# Refining a nanobody against a RelE/StbE family toxin

The target is a RelE/StbE family addiction module toxin from *Leptotrichia wadei*, possibly one domain of it: MKYKVIIREKAEKQLNKLDNSIKLKIMRYIKQNLNETDNPKKFGKALRYNLKGFWRYQVENYRIIAKIEESELFILVVQINKRDKIYI

The starting binder is a nanobody (VHH): QVQLQESGGGLVQAGGSLRLSCAASGQTLSTYTVGWFRQAPGKEREFVALIWRGGDRAYYADSVQGRFTISRDNAETTVYLQMNSLKPEDTAVYYCAAVEDDIVFPGYGYDYWGQGTQVTVSS

Co-folded model of the target and the binder:
Amino acid sequence: MKYKVIIREKAEKQLNKLDNSIKLKIMRYIKQNLNETDNPKKFGKALRYNLKGFWRYQVENYRIIAKIEESELFILVVQINKRDKIYI
Amino acid sequence: QVQLQESGGGLVQAGGSLRLSCAASGQTLSTYTVGWFRQAPGKEREFVALIWRGGDRAYYADSVQGRFTISRDNAETTVYLQMNSLKPEDTAVYYCAAVEDDIVFPGYGYDYWGQGTQVTVSS
């Protein structure tokens, strides 16, 4: 079964604020590794505690926070990877 | 080029139902992702629902989830939007849009747009 990626509004806005070069790299990563994958967990790490049920992917110094459903992968947050809290 | 035409709009009382249709002249929509959008006077056009190319998988805006259903006919020449439990805030011009590709941003990336059909929900 192949997963469909949906980039939600918050993540879309975050992507649109990035310089084109990094935005394109992140979009390429999503399309090549996450969209229509049969194993969405392969490249990610499960998050714990207050973010249990969410997954993290890494592109350079940016992180992608996602929710994996039965047949969809929702991309919820795209942000620079630093010690700040993640808000869904 | 793909020319889309909506039909099925009209006047209906709150709580009622309507079914909108979207068809392309002279071809099927089977290889197209098709979306429905709506625009009320003085507001920005907003995403309503999409059905991905190559099947029946669909995605809905939160405001219509559980009330609206997007589907294809068996021949895949027409895409429908079944609208149930209609509310006055559903009043808008409804547009169908299509792209021969997958969609990851529900509200963007559609190449072809119809002219729109008016839906008016009276209280």

The site covers a target strand running through Lys4, Val5, Ile6 and Ile7, a neighbouring strand bearing Phe74, and helix and loop residues such as Arg8, Glu12 and Met27. The nanobody meets it mainly with CDR2 and CDR3. Numbering is sequential along each chain and follows no antibody scheme.

All structures and outcomes here come from computer prediction, and none has been checked by experiment. Each variant mutates the current lead, the best design so far, and is compared with it.

## CDR2 and CDR3 along the target's strands

The first variant carries Tyr59→Leu in CDR2, and predicted affinity is lower. The binder's tyrosine lies against target Ile6 and Phe74 and hydrogen-bonds to Arg8. Leucine is hydrophobic but has neither ring nor hydroxyl. The model cannot place this variant reliably, so its new contacts are unknown.

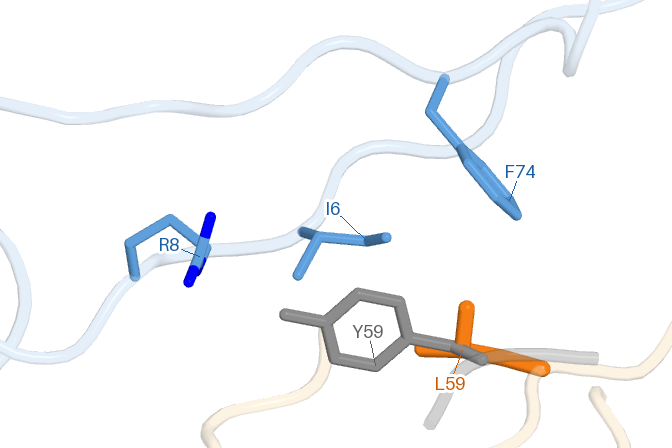
Tyr59→Leu beside target Ile6, Arg8 and Phe74, with the old side chain gray, the new one orange and target residues blue. Only one of the repeated predictions is pictured each time, with dashes for its possible hydrogen bonds; the text counts only contacts that most of the models share.

With Arg57→Ser/Phe105→Ser, predicted affinity is about the same, and the lead is kept. In CDR2, Arg57 rests on target Lys4 and hydrogen-bonds to the backbone of Lys2 and Ser71, whereas serine makes no lasting contact. In CDR3, Phe105 touches target Ile7, Glu12, Leu15 and Met27, and serine trades that packing for a hydrogen bond to Glu12. Either both changes are mild, or one offsets the other.

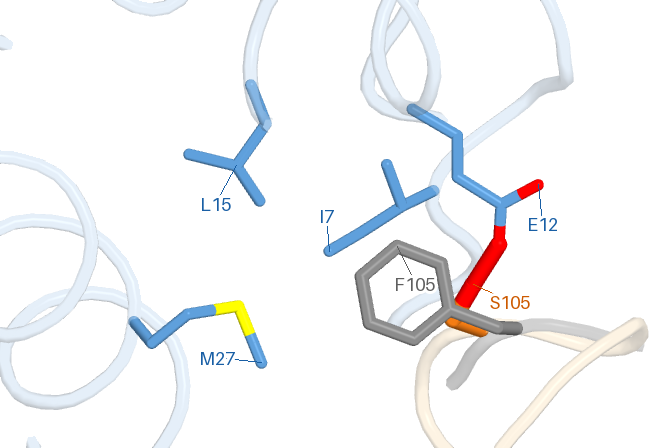
Phe105→Ser with target Ile7, Glu12, Leu15 and Met27.

Tyr59→Ile/Asp102→Ile makes predicted affinity fall sharply. The pair removes the tyrosine's ring and hydroxyl along with the salt bridge from CDR3's Asp102 to target Lys4. No dependable binding geometry emerges, and the blame cannot be divided.

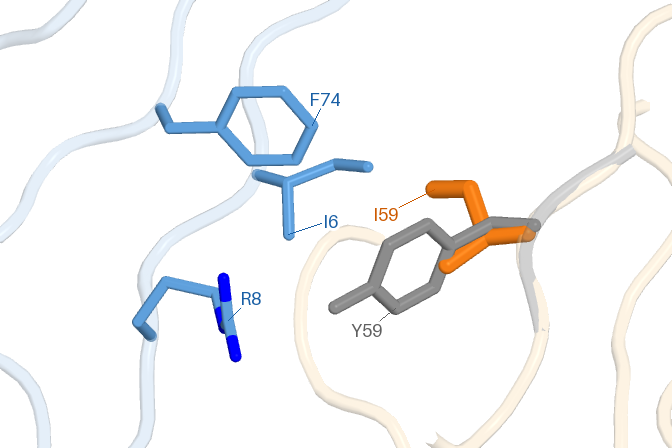
Tyr59→Ile, overlaid on the lead's pose, with target Ile6, Arg8 and Phe74.

Tyr59→Glu is far inferior by the score. Glutamate could in principle pair with target Arg8, but it would also bring a charge to the nonpolar surface of Ile6 and Phe74. That mismatch is a plausible cause, though the placement is too uncertain to show it.

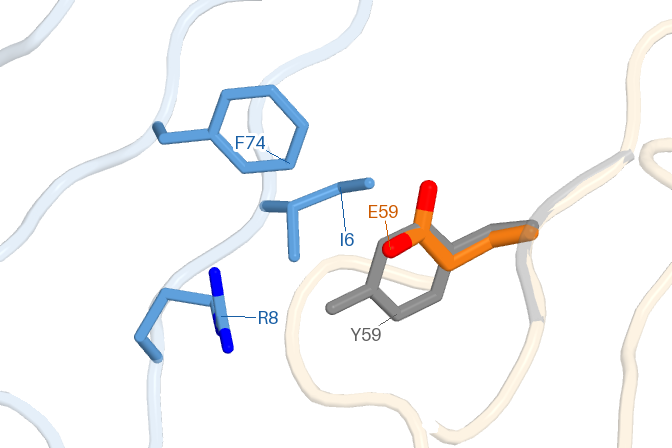
Tyr59→Glu, overlaid on the lead's pose, with target Ile6, Arg8 and Phe74.

Under Tyr59→Gln/Val104→Ala, the modelled interface deteriorates severely and no trustworthy arrangement remains. Glutamine can hydrogen-bond but lacks a broad nonpolar face. The binder's Val104 both packs against target Ile7 and pairs with its backbone, and alanine has less to pack with. Either loss could contribute.

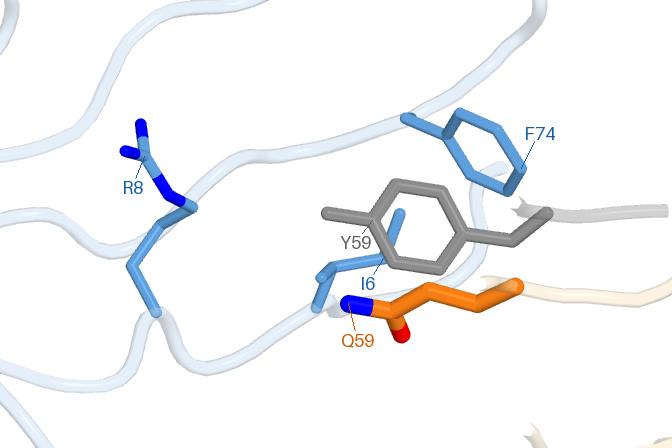
Tyr59→Gln with target Ile6, Arg8 and Phe74.

For Tyr59→Ser, predicted affinity is much lower, with the docking unresolved. Serine retains a hydroxyl but is probably too short to reach target Arg8 or cover Ile6 and Phe74. Taken together, these substitutions suggest that the position needs a large, flat side chain.

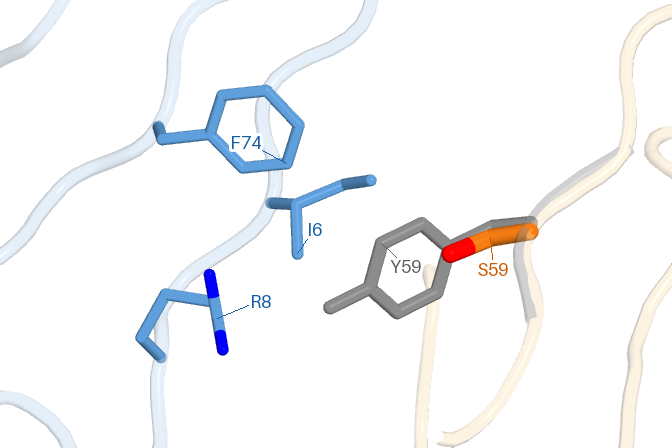
Tyr59→Ser, overlaid on the lead's pose, with target Ile6, Arg8 and Phe74.

## Around the target's Lys4

Arg57→Asp/Val104→Lys sends predicted affinity steeply down. Aspartate cannot donate arginine's hydrogen bonds to the target backbone, and lysine puts a charge where valine met target Ile7. Both are possible liabilities, but the model gives no firm structure in which to examine them.

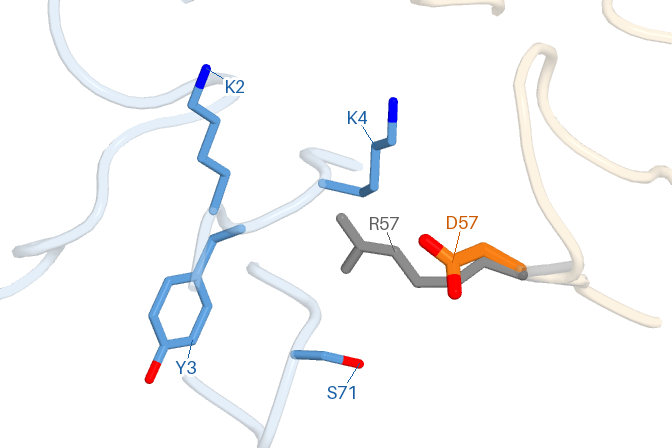
Arg57→Asp, overlaid on the lead's pose, with target Lys2, Tyr3, Lys4 and Ser71.

With Asp102→Phe, the modelled interface deteriorates. The binder's aspartate has mixed surroundings, attracted by target Lys4 but close to the like charge of Glu36. Phenylalanine removes both effects and adds bulk. Its placement is uncertain, but this polar spot seems to suit the acid better.

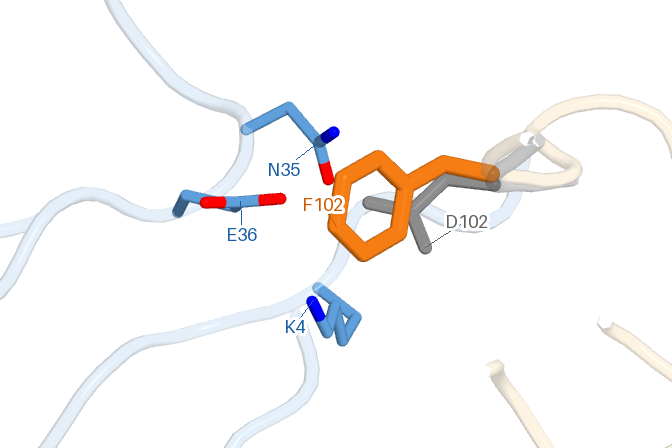
Asp102→Phe with target Lys4, Asn35 and Glu36.

Arg57→Trp gives a far lower predicted affinity and no convincing docked structure. A rigid indole probably cannot follow arginine's path past target Lys4 to the backbone beyond. Small serine was tolerated here in a double mutant, so bulk may matter as well as the lost bonds.

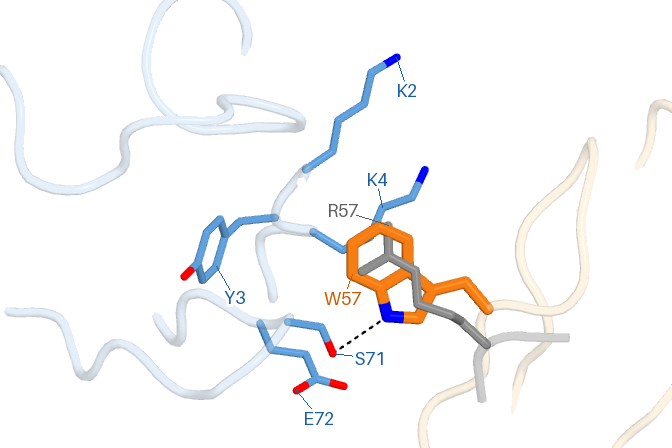
Arg57→Trp with target Lys2, Tyr3, Lys4, Ser71 and Glu72.

Asp102→Tyr is inferior by the score, and its position on the target is unsettled. Like phenylalanine, it cannot form a salt bridge with target Lys4, and the added hydroxyl apparently does not compensate. The starting design remains the lead.

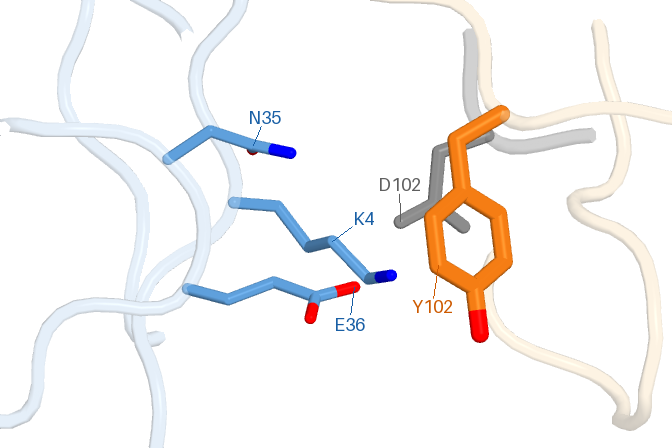
Asp102→Tyr with target Lys4, Asn35 and Glu36.

## CDR3 beside the target's Ile7

With Phe105→Asn/Pro106→Glu, predicted affinity rises, and this variant becomes the current lead. Asn105 gives up phenylalanine's contacts with target Leu15 and Met27, but still touches Ile7 and Glu12 and adds a hydrogen bond to Glu12. Pro106 lay against target Ile6. Its replacement forms a backbone-to-backbone hydrogen bond with Ile7, and packs and forms a salt bridge with Arg8.

Unlike proline, glutamate has a backbone NH, which may help the loop pair with the target strand. The binder's Tyr59 also reaches target Leu76, and Tyr108 gains a backbone hydrogen bond to Glu12. The gain cannot be assigned to either mutation alone.

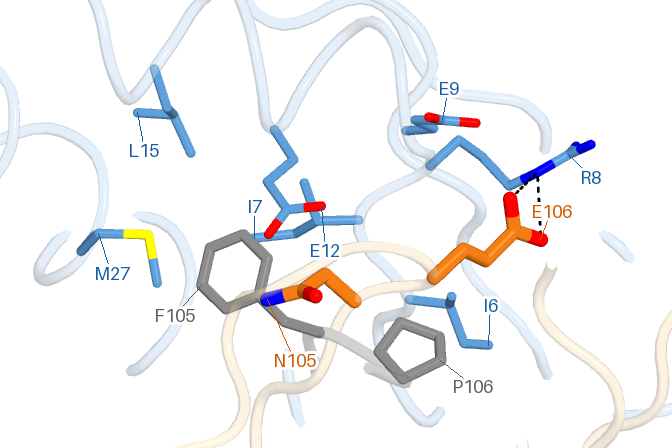
Phe105→Asn/Pro106→Glu with target Ile6, Ile7, Arg8, Glu9, Glu12, Leu15 and Met27.

Val104→Pro follows, and the modelled interface improves, so the proline is carried forward. The backbone hydrogen bond to target Ile7 survives, presumably through the carbonyl, since proline has no NH to donate. The binder's neighbouring Ile103 now touches target Val5. Proline may hold the loop in a shape that fits the strand.

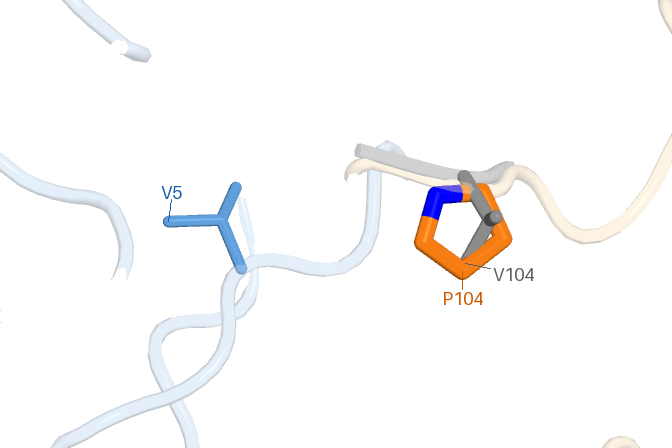
Val104→Pro with target Val5.

## Both loops on the strand face

On this lead, Arg57→Tyr causes predicted affinity to fall a long way. Arginine here hydrogen-bonds to the backbone of target Lys2, Glu72 and Leu73. Tyrosine keeps only the packing against Lys4, and the binder shifts on the target. As with tryptophan, a ring appears to be a poor substitute for a flexible hydrogen-bond donor.

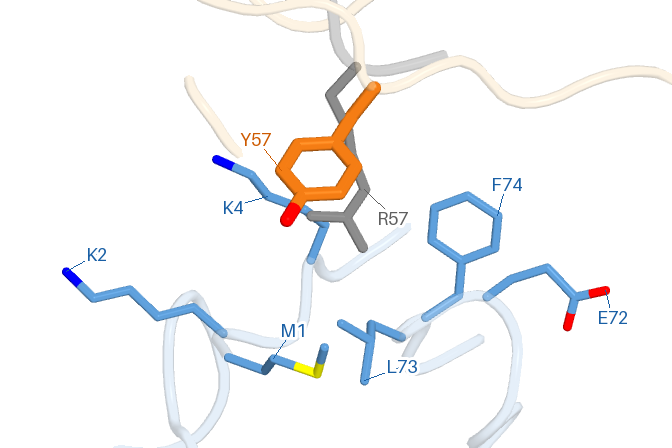
Arg57→Tyr with target Met1, Lys2, Lys4, Glu72, Leu73 and Phe74.

Trp52→Phe/Asp102→Ser has a lower predicted affinity. In CDR2, phenylalanine touches the same target residues as tryptophan (Lys4, Ile6 and Phe74), though with a smaller ring. Asp102 shows no salt bridge in this lead, only its closeness to target Glu36, and serine makes no stable contact. The binder's Arg57 even gains packing with Leu73, and Ile103 with Ile30. These contacts do not explain the decline.

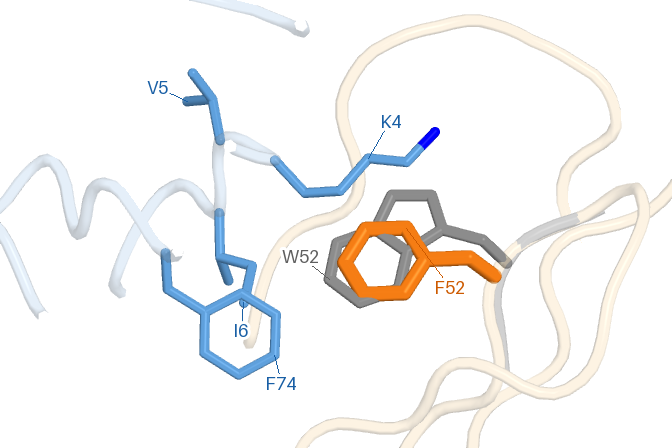
Trp52→Phe with target Lys4, Val5, Ile6 and Phe74.

Glu106→Ser leaves predicted affinity essentially unchanged, and glutamate stays in the lead. Serine loses the packing and salt bridge with target Arg8, keeps the backbone bond to Ile7, and adds a hydrogen bond to the backbone of Glu9. This suggests that the backbone pairing matters more here than the charge.

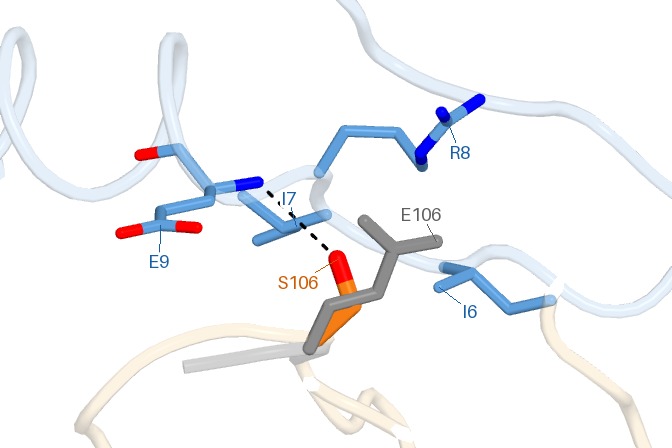
Glu106→Ser with target Ile6, Ile7, Arg8 and Glu9.

Tyr59→Leu, now made on the current lead, is far inferior by the score. Leucine still touches target Ile6 and Phe74 but misses Leu76, which tyrosine reaches, and a new contact between the binder's Arg57 and Phe74 does not make up the difference. The ring's reach across this hydrophobic patch seems important.

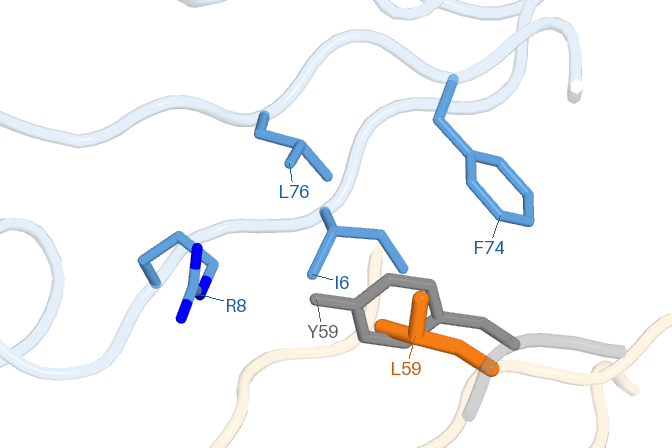
Tyr59→Leu with target Ile6, Arg8, Phe74 and Leu76.

## The base of CDR3

With Val99→Leu, predicted affinity is higher, and the mutation is kept. Neither residue makes a persistent contact with the target, but the binder's Ile103 now packs against target Ile30. Leucine may act indirectly by adjusting how the loop sits, although the contacts cannot establish that.

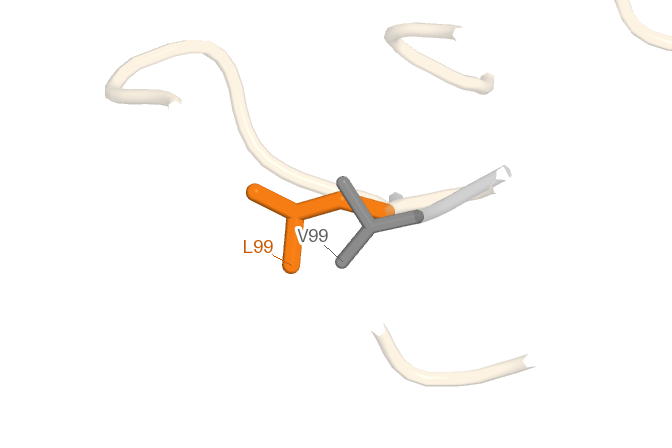
Val99→Leu, with no target residue close enough to be drawn.

## What this target wants from a binder

The best design overall carries Val99→Leu/Val104→Pro/Phe105→Asn/Pro106→Glu, all in CDR3. Its predicted affinity is far higher than that of the starting nanobody, and its interface is modelled with confidence.

Final sequence: QVQLQESGGGLVQAGGSLRLSCAASGQTLSTYTVGWFRQAPGKEREFVALIWRGGDRAYYADSVQGRFTISRDNAETTVYLQMNSLKPEDTAVYYCAALEDDIPNEGYGYDYWGQGTQVTVSS

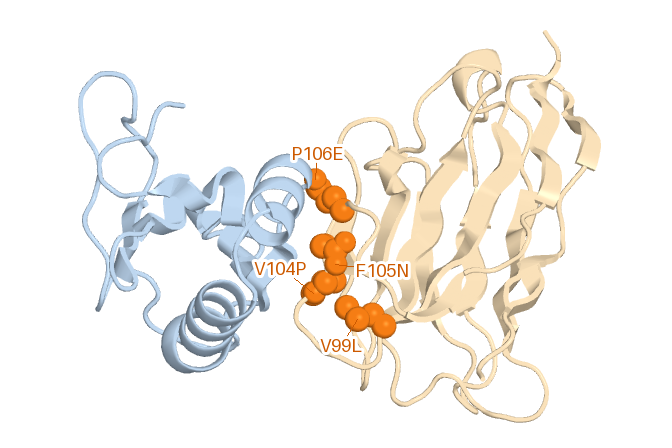
The whole final complex, with the target pale blue, the binder pale orange and the side chains that differ from the start as orange spheres.

In CDR2, the predictions favor large aromatics on the strand face, with Trp52 over target Lys4, Ile6 and Phe74, and Tyr59 over Ile6, Phe74 and Leu76. The evidence is strongest for Tyr59, since every variant that replaced it fared worse. At position 57 they favor arginine, which can donate hydrogen bonds to exposed target backbone.

In CDR3, they favor backbone pairing with target Ile7 through Pro104 and position 106, where glutamate and serine do about equally well. Polar Asn105 sits against Ile7 and Glu12, and leucine at 99 may support the loop. Ile103, though never mutated, supplies a hydrophobic side chain against target Val5, Ile7, Met27, Ile30, Lys31 and Asn35. Asp102 ends with a salt bridge to Lys4 and a hydrogen bond to Asn35, despite the nearby Glu36.

The predictions argue against aliphatic, small or charged replacements for Tyr59, and against aromatic rings at 57 or 102. Acid at 57 and alanine or lysine at 104 are also suspect, though each was seen only alongside another mutation.